# Fitting a nanobody to the helical face of an Hpt domain

The target, an Hpt domain-containing protein from Lachnospiraceae, poses a problem of mixed chemistry. Its largely helical site sets oily side chains among basic, acidic and neutral polar ones. A binder has to cover the former while leaving the latter with suitable partners or access to water.

Target sequence: MDFLEAMQKIVPDVNRTLCRFSGNQKLWERFVKKFGDDPSYSDLGKAVEENDEEGIERMAHTLKGVAANMGFDPLSEACAKLVSAVRSKKTEEYAEDWTVIQEQHGKIMDVIKDL

Starting nanobody (VHH): EVQLVESGGGLVQAGESLRLSCAASGSTIKDRLMGWYRQPPGKQREGVAAILGPSLTWYAESVKGRFAISKANAKNTVYLQMNSLRPEDTAVYYCKVNINDVDYWGQGTQVTVSS

Structure prediction before any mutation:
């Protein structure tokens, strides 16, 4: 599958994202292929499992930034919701917000595993 | 106002090292896509290295294994460690950050490597 064809499935605005990488598709592709190796997602999962509120906020905020820059807007928005919940002490929302993050992350990983 | 200030350039002999710094003000760089670019004499500006999030890095093939990009979020600063410098590394080096789809560039710092 062509890289840009794959990105059309998980990046709402491919052109805007490519411009963020200064038109350097190889740079963007390298980061996308390494996205599964970035520890932000797994560290967030550990923080949720341990009920580490400081860890949840830190890791969700980091994953939000990584996802946004990669063009994975649905994942970034899901992370933003969890960050907001932690900052507002809405502990009842954490599990649901984490579930949405897992769903969005899974959709991305399903696409990029075949690159 | 977002500003980037590069420092650490100079004249060195082949085989020596330099460490470039890019201090940002007016916005945090923590989760932003940061890059180093260079413009060799008489040539177009080219990408050298990029960093996103805690672990995603990229290097141009010509510098891979010799240069290392890093950041200190507490200092709002990105670094480029340049080892085993060669005369062909001679260029003006620029840092760039993309914030909300706007590129901000530093003024540049000259690196000159004598044979």
């Amino acid at each position: 599958m062509d890289f840009l064809e794959a990105m059309q499935k998980i990046v709402p605005d491919v052109n805007r994202t490519l411009c963020r990488f200064s038109g350097n598709q190889k740079l963007w592709e390298r980061f996308v292929k390494k996205f599964g190796d970035d520890p932000s997602y797994s560290d967030l999962g550990k923080a949720v499992e341990e009920n580490d509120e400081e860890g949840i906020e830190r890791m969700a905020h980091t994953l939000k930034g990584v996802a946004a820059n990669m063009g994975f807007d649905p994942l970034s928005e899901a992370c933003a919701k969890l960050v907001s919940a932690v900052r507002s002490k809405k502990t009842e929302e954490y599990a649901e917000d984490w579930t949405v993050i897992q769903e969005q992350h899974g959709k991305i990983m399903d696409v990029i595993k075949d690159l | 106002e977002v500003q980037l200030v590069e420092s650490g350039g100079g004249l060195v002999q082949a085989g020596e090292s330099l460490r470039l710094s890019c201090a940002a003000s007016g916005s945090t760089i923590k989760d932003r896509l940061m890059g180093w670019y260079r413009q060799p004499p008489g040539k177009q500006r080219e990408g050298v290295a990029a960093i996103l999030g805690p672990s995603l890095t990229w290097y141009a093939e010509s510098v891979k294994g010799r240069f290392a990009i890093s950041k200190a979020n507490a200092k709002n600063t990105v670094y480029l460690q340049m080892n085993s410098l060669r005369p062909e590394d001679t260029a003006v080096y620029y840092c760039k950050v993309n914030i909300n789809d706007v590129d901000y560039w530093g003024q540049g710092t000259q690196v000159t490597v004598s044979s």

Numbering runs sequentially along each chain and follows no antibody scheme. All structures and binding effects here are computed, not measured. Each candidate is built on the best design so far, the incumbent, and compared with it. Mutations are always in the binder.

## Across the binding loops

How does D31L with L52Y and D101Q look for binding?

Prediction: very poor; binding deteriorates sharply. In the incumbent, CDR1's D31 hydrogen-bonds to target H61, CDR2's L52 rests against target F31, N69 and M70, and CDR3's D101 forms salt bridges with target R16 and R20. The candidate has no reliable pose. Lost charge pairing or crowding by tyrosine could be responsible.

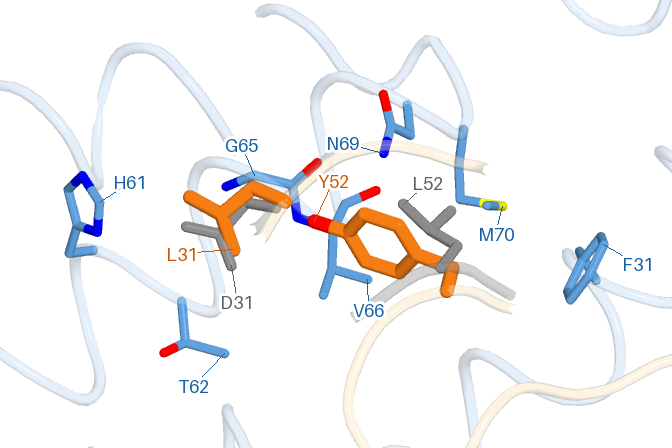
L52Y and D31L near target F31, H61 and M70, with old side chains gray, new ones orange and target residues blue. Here and below, any dashes link polar atoms that lie close in one sampled model; the text counts only contacts that most of the models share.

Do A50K, N98F and D101F give better affinity than the incumbent has?

Prediction: no, far poorer affinity. The model cannot place this candidate with confidence. Lysine puts a charge where CDR2's A50 meets the target's oily L27. In CDR3, phenylalanines replace N98, which lies against target R20, and the acidic D101. Any of these could be a mismatch.

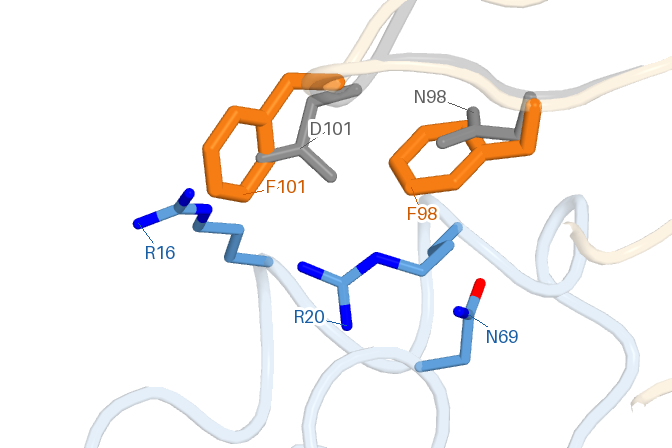
D101F and N98F, laid onto the incumbent's pose, near target R16, R20 and N69.

Is the D31N, L33G, P54F candidate a gain, a loss or neutral?

Prediction: a large loss. No dependable pose emerges. Glycine removes the CDR1 side chain that covers target R20 and F21, asparagine neutralizes D31, and a bulky ring replaces CDR2's compact proline beside target P39 and T62. Their effects cannot be separated.

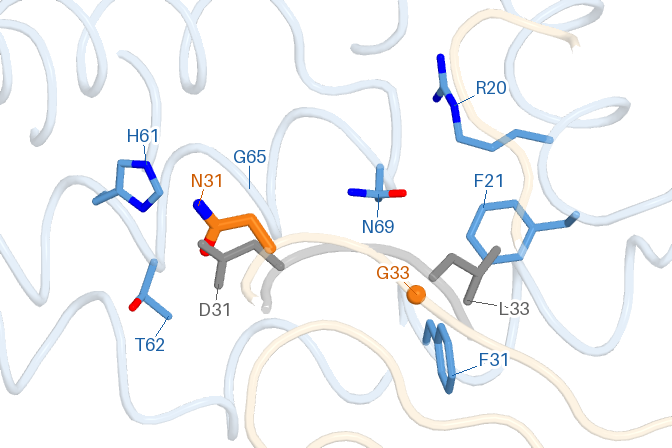
D31N and L33G, laid onto the incumbent's pose, near target R20, F21 and H61.

## CDR2 and the loops beside it

Is the D31Y, P54R, W58Y candidate worth pursuing?

Prediction: no, it binds worse. Y31 keeps the hydrogen bond to target H61 and adds packing there and on T62. R54 gains a salt bridge to target D43, while CDR2's Y58 covers target L27, R30 and F31 as tryptophan did. Elsewhere, binder T57 gains a backbone hydrogen bond to target K34, but binder Y37 and S55 lose their bonds to target S22 and D38. Attractive new contacts do not guarantee a better interface.

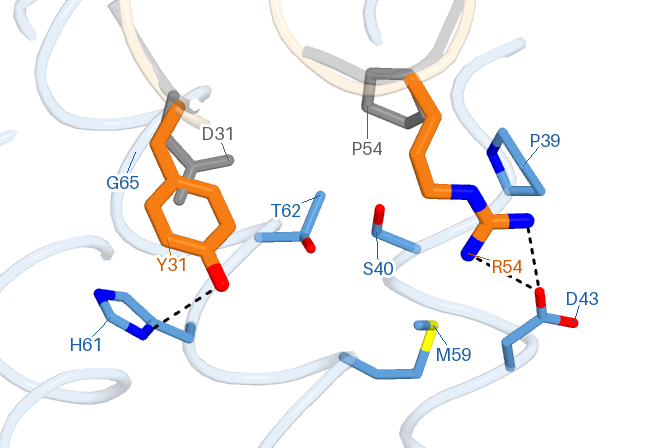
P54R and D31Y near target P39, D43, H61 and T62.

Do D31L, A50P and P54L leave binding unchanged?

Prediction: no, binding goes down. L31 lies against target H61 and T62, but its side chain cannot hydrogen-bond. P50 reaches target F31 as well as L27, while binder W58 loses F31. L54 keeps target T62 and gives up P39. The added nonpolar contact may not repay these losses.

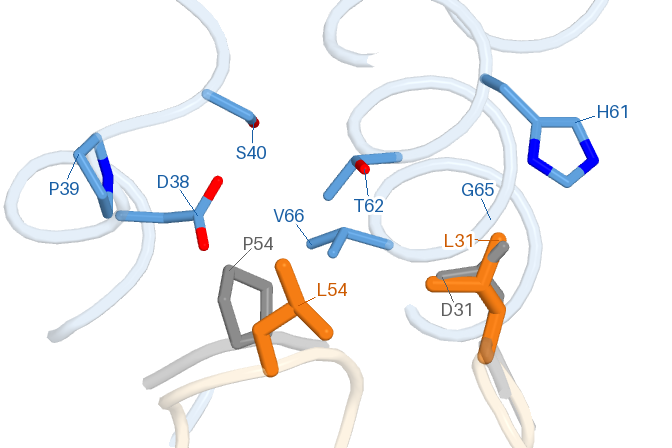
D31L and P54L near target P39, H61 and T62.

How does L52F with P54R and L56R look for binding?

Prediction: very poor; binding falls steeply. The pose is uncertain, so the new contacts are unknown. The incumbent's L52 and L56 both touch target F31, and L56 also lies along K34. Phenylalanine may crowd that patch, and arginine at 56 would bring positive charge close to the lysine.

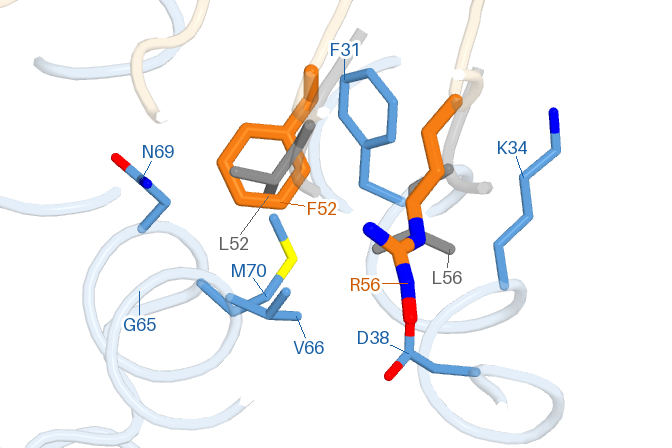
L52F and L56R near target F31, K34 and M70.

Do R32G, I51D and D101S improve on the incumbent's affinity?

Prediction: no, affinity is much poorer. The model finds no convincing pose. Binder R32 and I51 only graze target N69 and F31, so changing them may act through loop shape or folding. Serine at 101 also removes the charge that pairs with target R16 and R20.

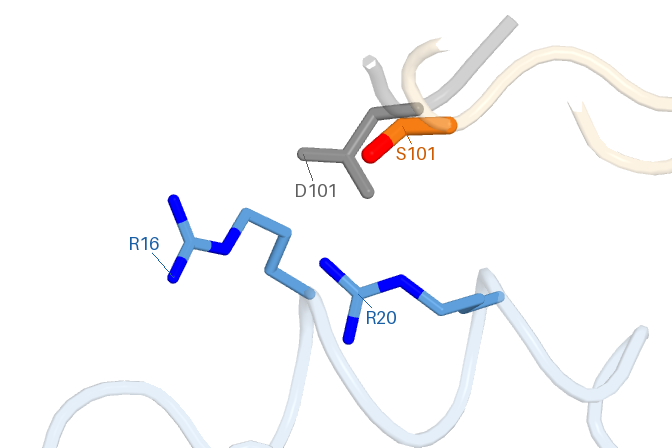
D101S near target R16 and R20.

Does K30Q with P54Y and L56V count as a gain, a loss or neutral?

Prediction: a large loss. CDR1's K30 hardly meets target H61, whereas P54 and L56 lie directly on the target. Tyrosine could disturb the loop that proline shapes, and the shorter valine could fall short of target F31. Without a trustworthy pose, both ideas remain conjecture.

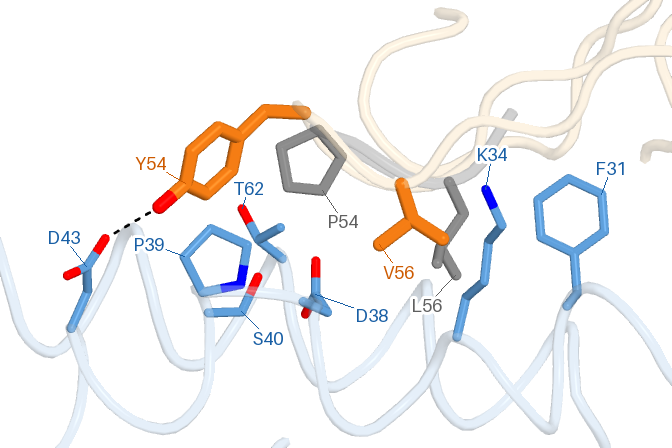
P54Y and L56V near target F31, K34, P39 and T62.

Is W58E worth pursuing?

Prediction: yes, it binds better. Glutamate keeps tryptophan's contacts with target L27, R30 and F31 and adds salt bridges to R30 and K34. Binder T57 gains a backbone hydrogen bond to K34, while Y37 and S55 lose their bonds to target S22 and D38. Those side effects also appear in the weaker candidate containing W58Y, so charge pairing is the likelier explanation. The W58E design becomes the incumbent.

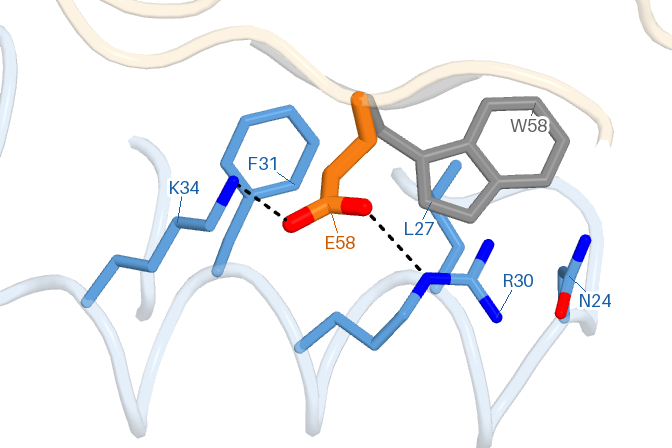
W58E near target L27, R30, F31 and K34.

## CDR2 and CDR3

Do G53E, S55I and D103N leave binding unchanged?

Prediction: no, binding drops a long way. In CDR2, E53 merely brushes target V66, as glycine did, and I55 only skims P39. CDR3's N103 trades a hydrogen bond to target S22 for one to the backbone of C19, and binder L52 loses target M70. These shifts hardly explain so large a drop, though replacing glycine may strain the loop.

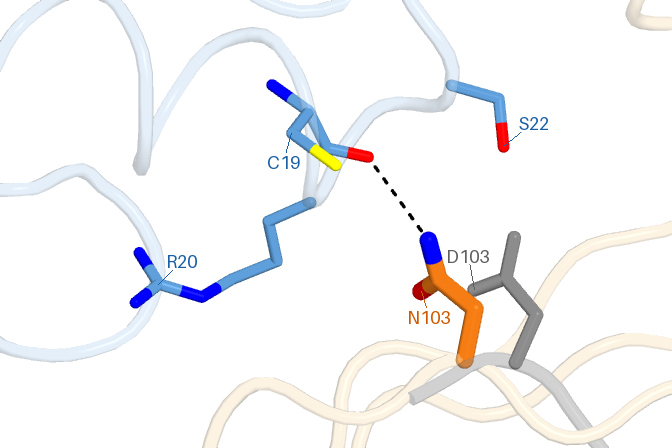
D103N near target C19, R20 and S22.

How does T57W with K96Q and N98Y look for binding?

Prediction: very poor; binding weakens greatly. W57 keeps the backbone bond to target K34, and Y98 still lies on R20. At the base of CDR3, however, Q96 loses lysine's hydrogen bond to target S22. Binder L52, P54 and E58 also slip off target M70, T62 and L27 respectively, suggesting a looser fit across CDR2.

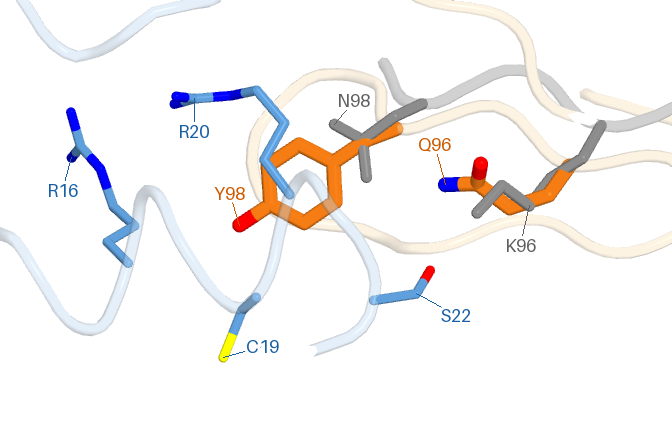
N98Y and K96Q near target R20 and S22.

## CDR1, CDR2 and the edge of CDR3

Do K30D, L56I and E58D give better affinity than the incumbent has?

Prediction: no, about equal affinity. D30 is as marginal to target H61 as lysine was, and I56 preserves leucine's contacts with target F31, K34 and D38. The shorter D58 loses packing on K34 but keeps the salt bridges to it and R30. The main chemistry survives, and the incumbent stays.

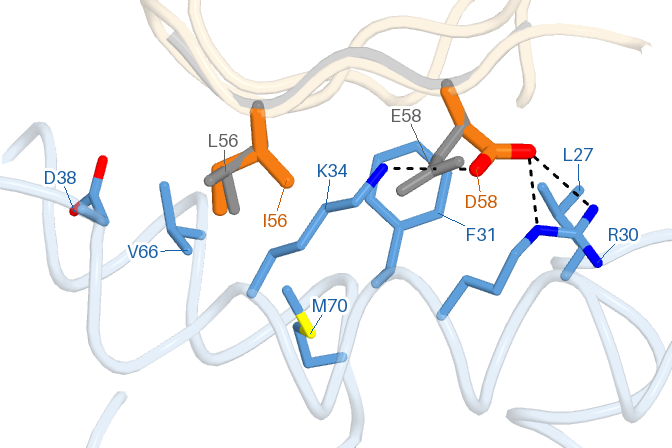
E58D and L56I near target R30, F31, K34 and D38.

Is the K30E, L33I, E58D candidate a gain, a loss or neutral?

Prediction: a gain. E30 hydrogen-bonds to target H61. I33 keeps target R20 and F21, gives up F31, and packs against N69 in place of a backbone bond. D58 retains the salt bridges. Binder L52 now also reaches target F21 and V66, and S55 regains its bond to D38. Since E58D also appears in the neutral candidate, the CDR1 mutations are plausible contributors, though neither is tested alone. This candidate becomes the incumbent.

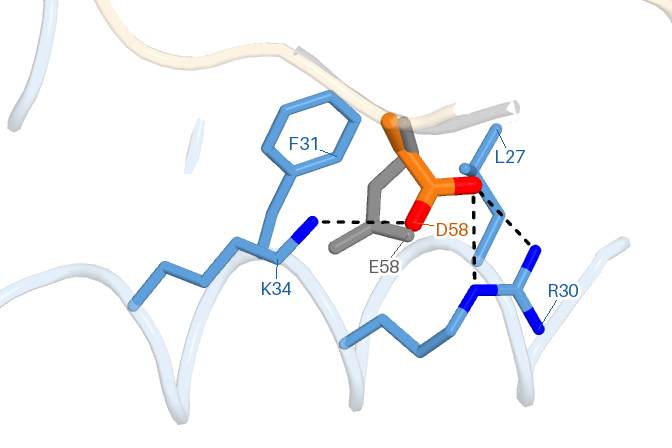
E58D near target L27, R30, F31 and K34.

Is the R32H, S55F, N100D candidate worth pursuing?

Prediction: yes, it binds better. F55 exchanges serine's hydrogen bond to target D38 for contact with P39, whose nonpolar ring suits an aromatic neighbor. H32 stays peripheral to target N69, CDR3's residue 100 has no persistent contact before or after, and binder E30 loses its bond to target H61. The new packing may help, as may the more negative charge near a basic site. All three mutations carry forward into the new incumbent.

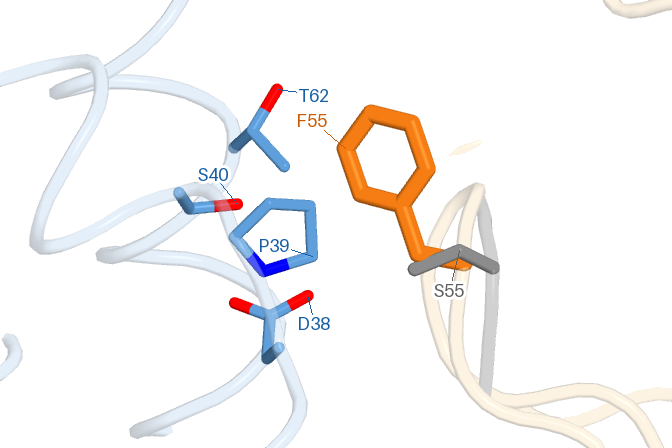
S55F near target D38, P39 and T62.

Do E30K, D58S and K96V leave binding unchanged?

Prediction: no, binding goes down sharply. S58 hydrogen-bonds to target R30 and touches F31, but the salt bridges to R30 and K34 vanish. V96 loses the bond to target S22, K30 makes no lasting contact, and binder L52 leaves target F21 and V66. Gains elsewhere, including a salt bridge from binder D101 to target R20, apparently cannot compensate.

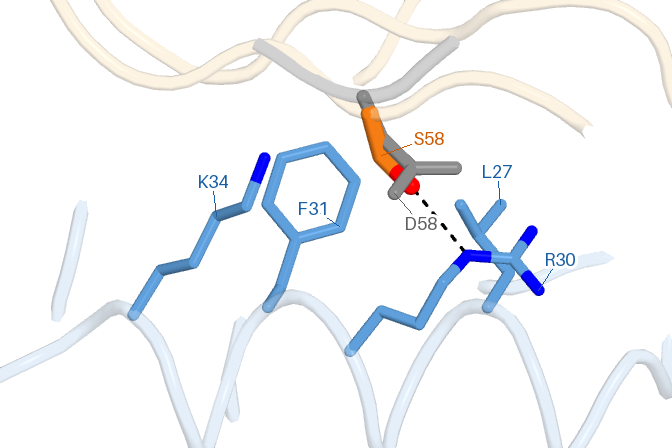
D58S near target R30, F31 and K34.

How does I33V with F55L and L56M look for binding?

Prediction: very poor; binding deteriorates markedly. The smaller V33 loses target R20, though it gains a backbone bond to N69. L55 still meets target P39, and M56 swaps target D38 for F35. Binder L52 and P54 lose target F21 and T62 respectively. Even conservative mutations seem able to unsettle the packing when combined.

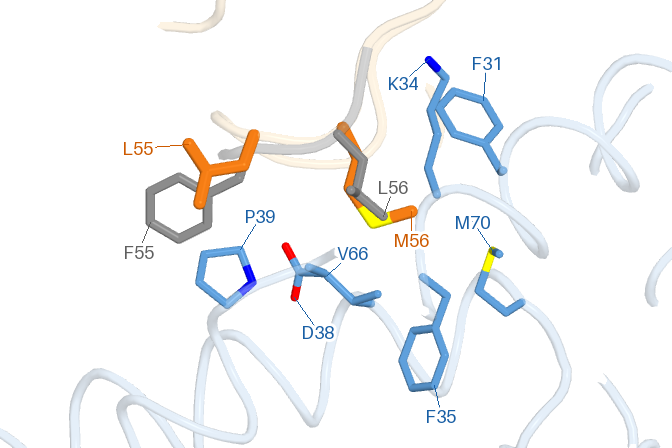
L56M and F55L near target F31, K34, F35 and P39.

Do D31Y, D101S and D103E give better affinity than the incumbent has?

Prediction: no, poorer affinity. Y31 adds a hydrogen bond to target H61 and packs on H61, T62 and G65, while E103 keeps the bond to target S22. But S101 loses the salt bridge to target R16, and binder L52 again loses target F21 and V66. These losses may outweigh the tyrosine's contacts.

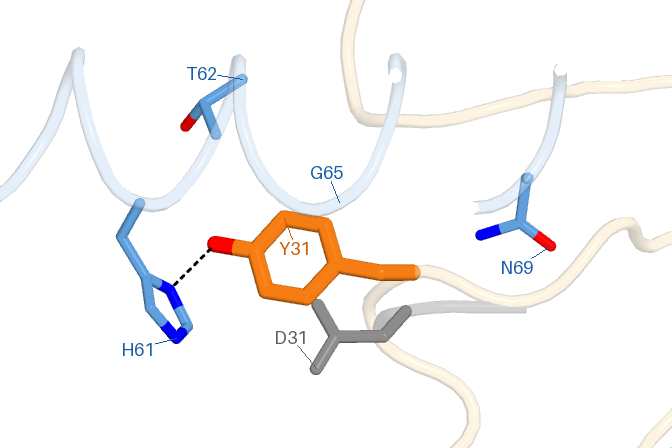
D31Y near target H61, T62, G65 and N69.

## What this target wants

The best design overall is the incumbent carrying K30E, R32H, L33I, S55F, W58D and N100D. Its interface is modelled with confidence, and it is predicted to bind far better than the starting nanobody.

Final sequence: EVQLVESGGGLVQAGESLRLSCAASGSTIEDHIMGWYRQPPGKQREGVAAILGPFLTDYAESVKGRFAISKANAKNTVYLQMNSLRPEDTAVYYCKVNIDDVDYWGQGTQVTVSS

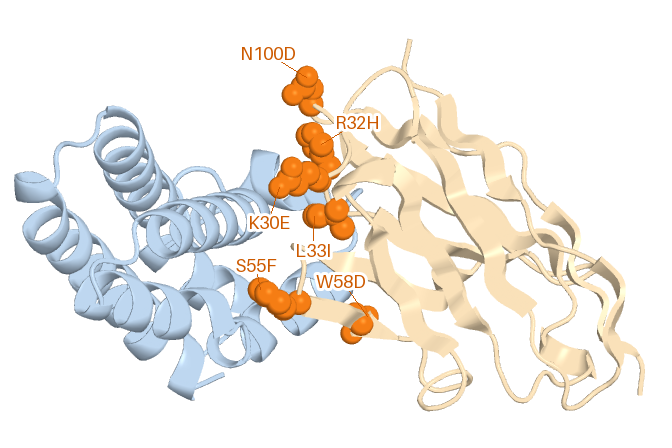
The final complex, with the target pale blue, the binder pale orange and side chains that differ from the start as orange spheres.

The predictions favor an acid at binder position 58, facing target R30 and K34. This is the clearest lesson, because W58E is tested alone, and aspartate appears to serve as well as glutamate.

They also favor a close-fitting nonpolar center: binder I33 on target R20 and F21, L52 among target F21, F31, V66 and M70, and leucine or perhaps isoleucine at 56 on target F31. Beside these, compact A50 and P54 meet target F31 and T62, and F55 covers P39.

Around that center, the favored design keeps binder D101 paired with target R16, N98 against R20, and K96 and D103 hydrogen-bonded to S22. Binder D31 and T57 make backbone bonds to target N69 and K34.

The predictions argue against removing the charge at 96 or 101, removing the acid at 58 once it is in place, putting an aromatic ring at 52 or 98, shrinking 33, or replacing D31 or P54. Every candidate with such a mutation is predicted to bind worse, but each also carries others, so these cautions are inferences.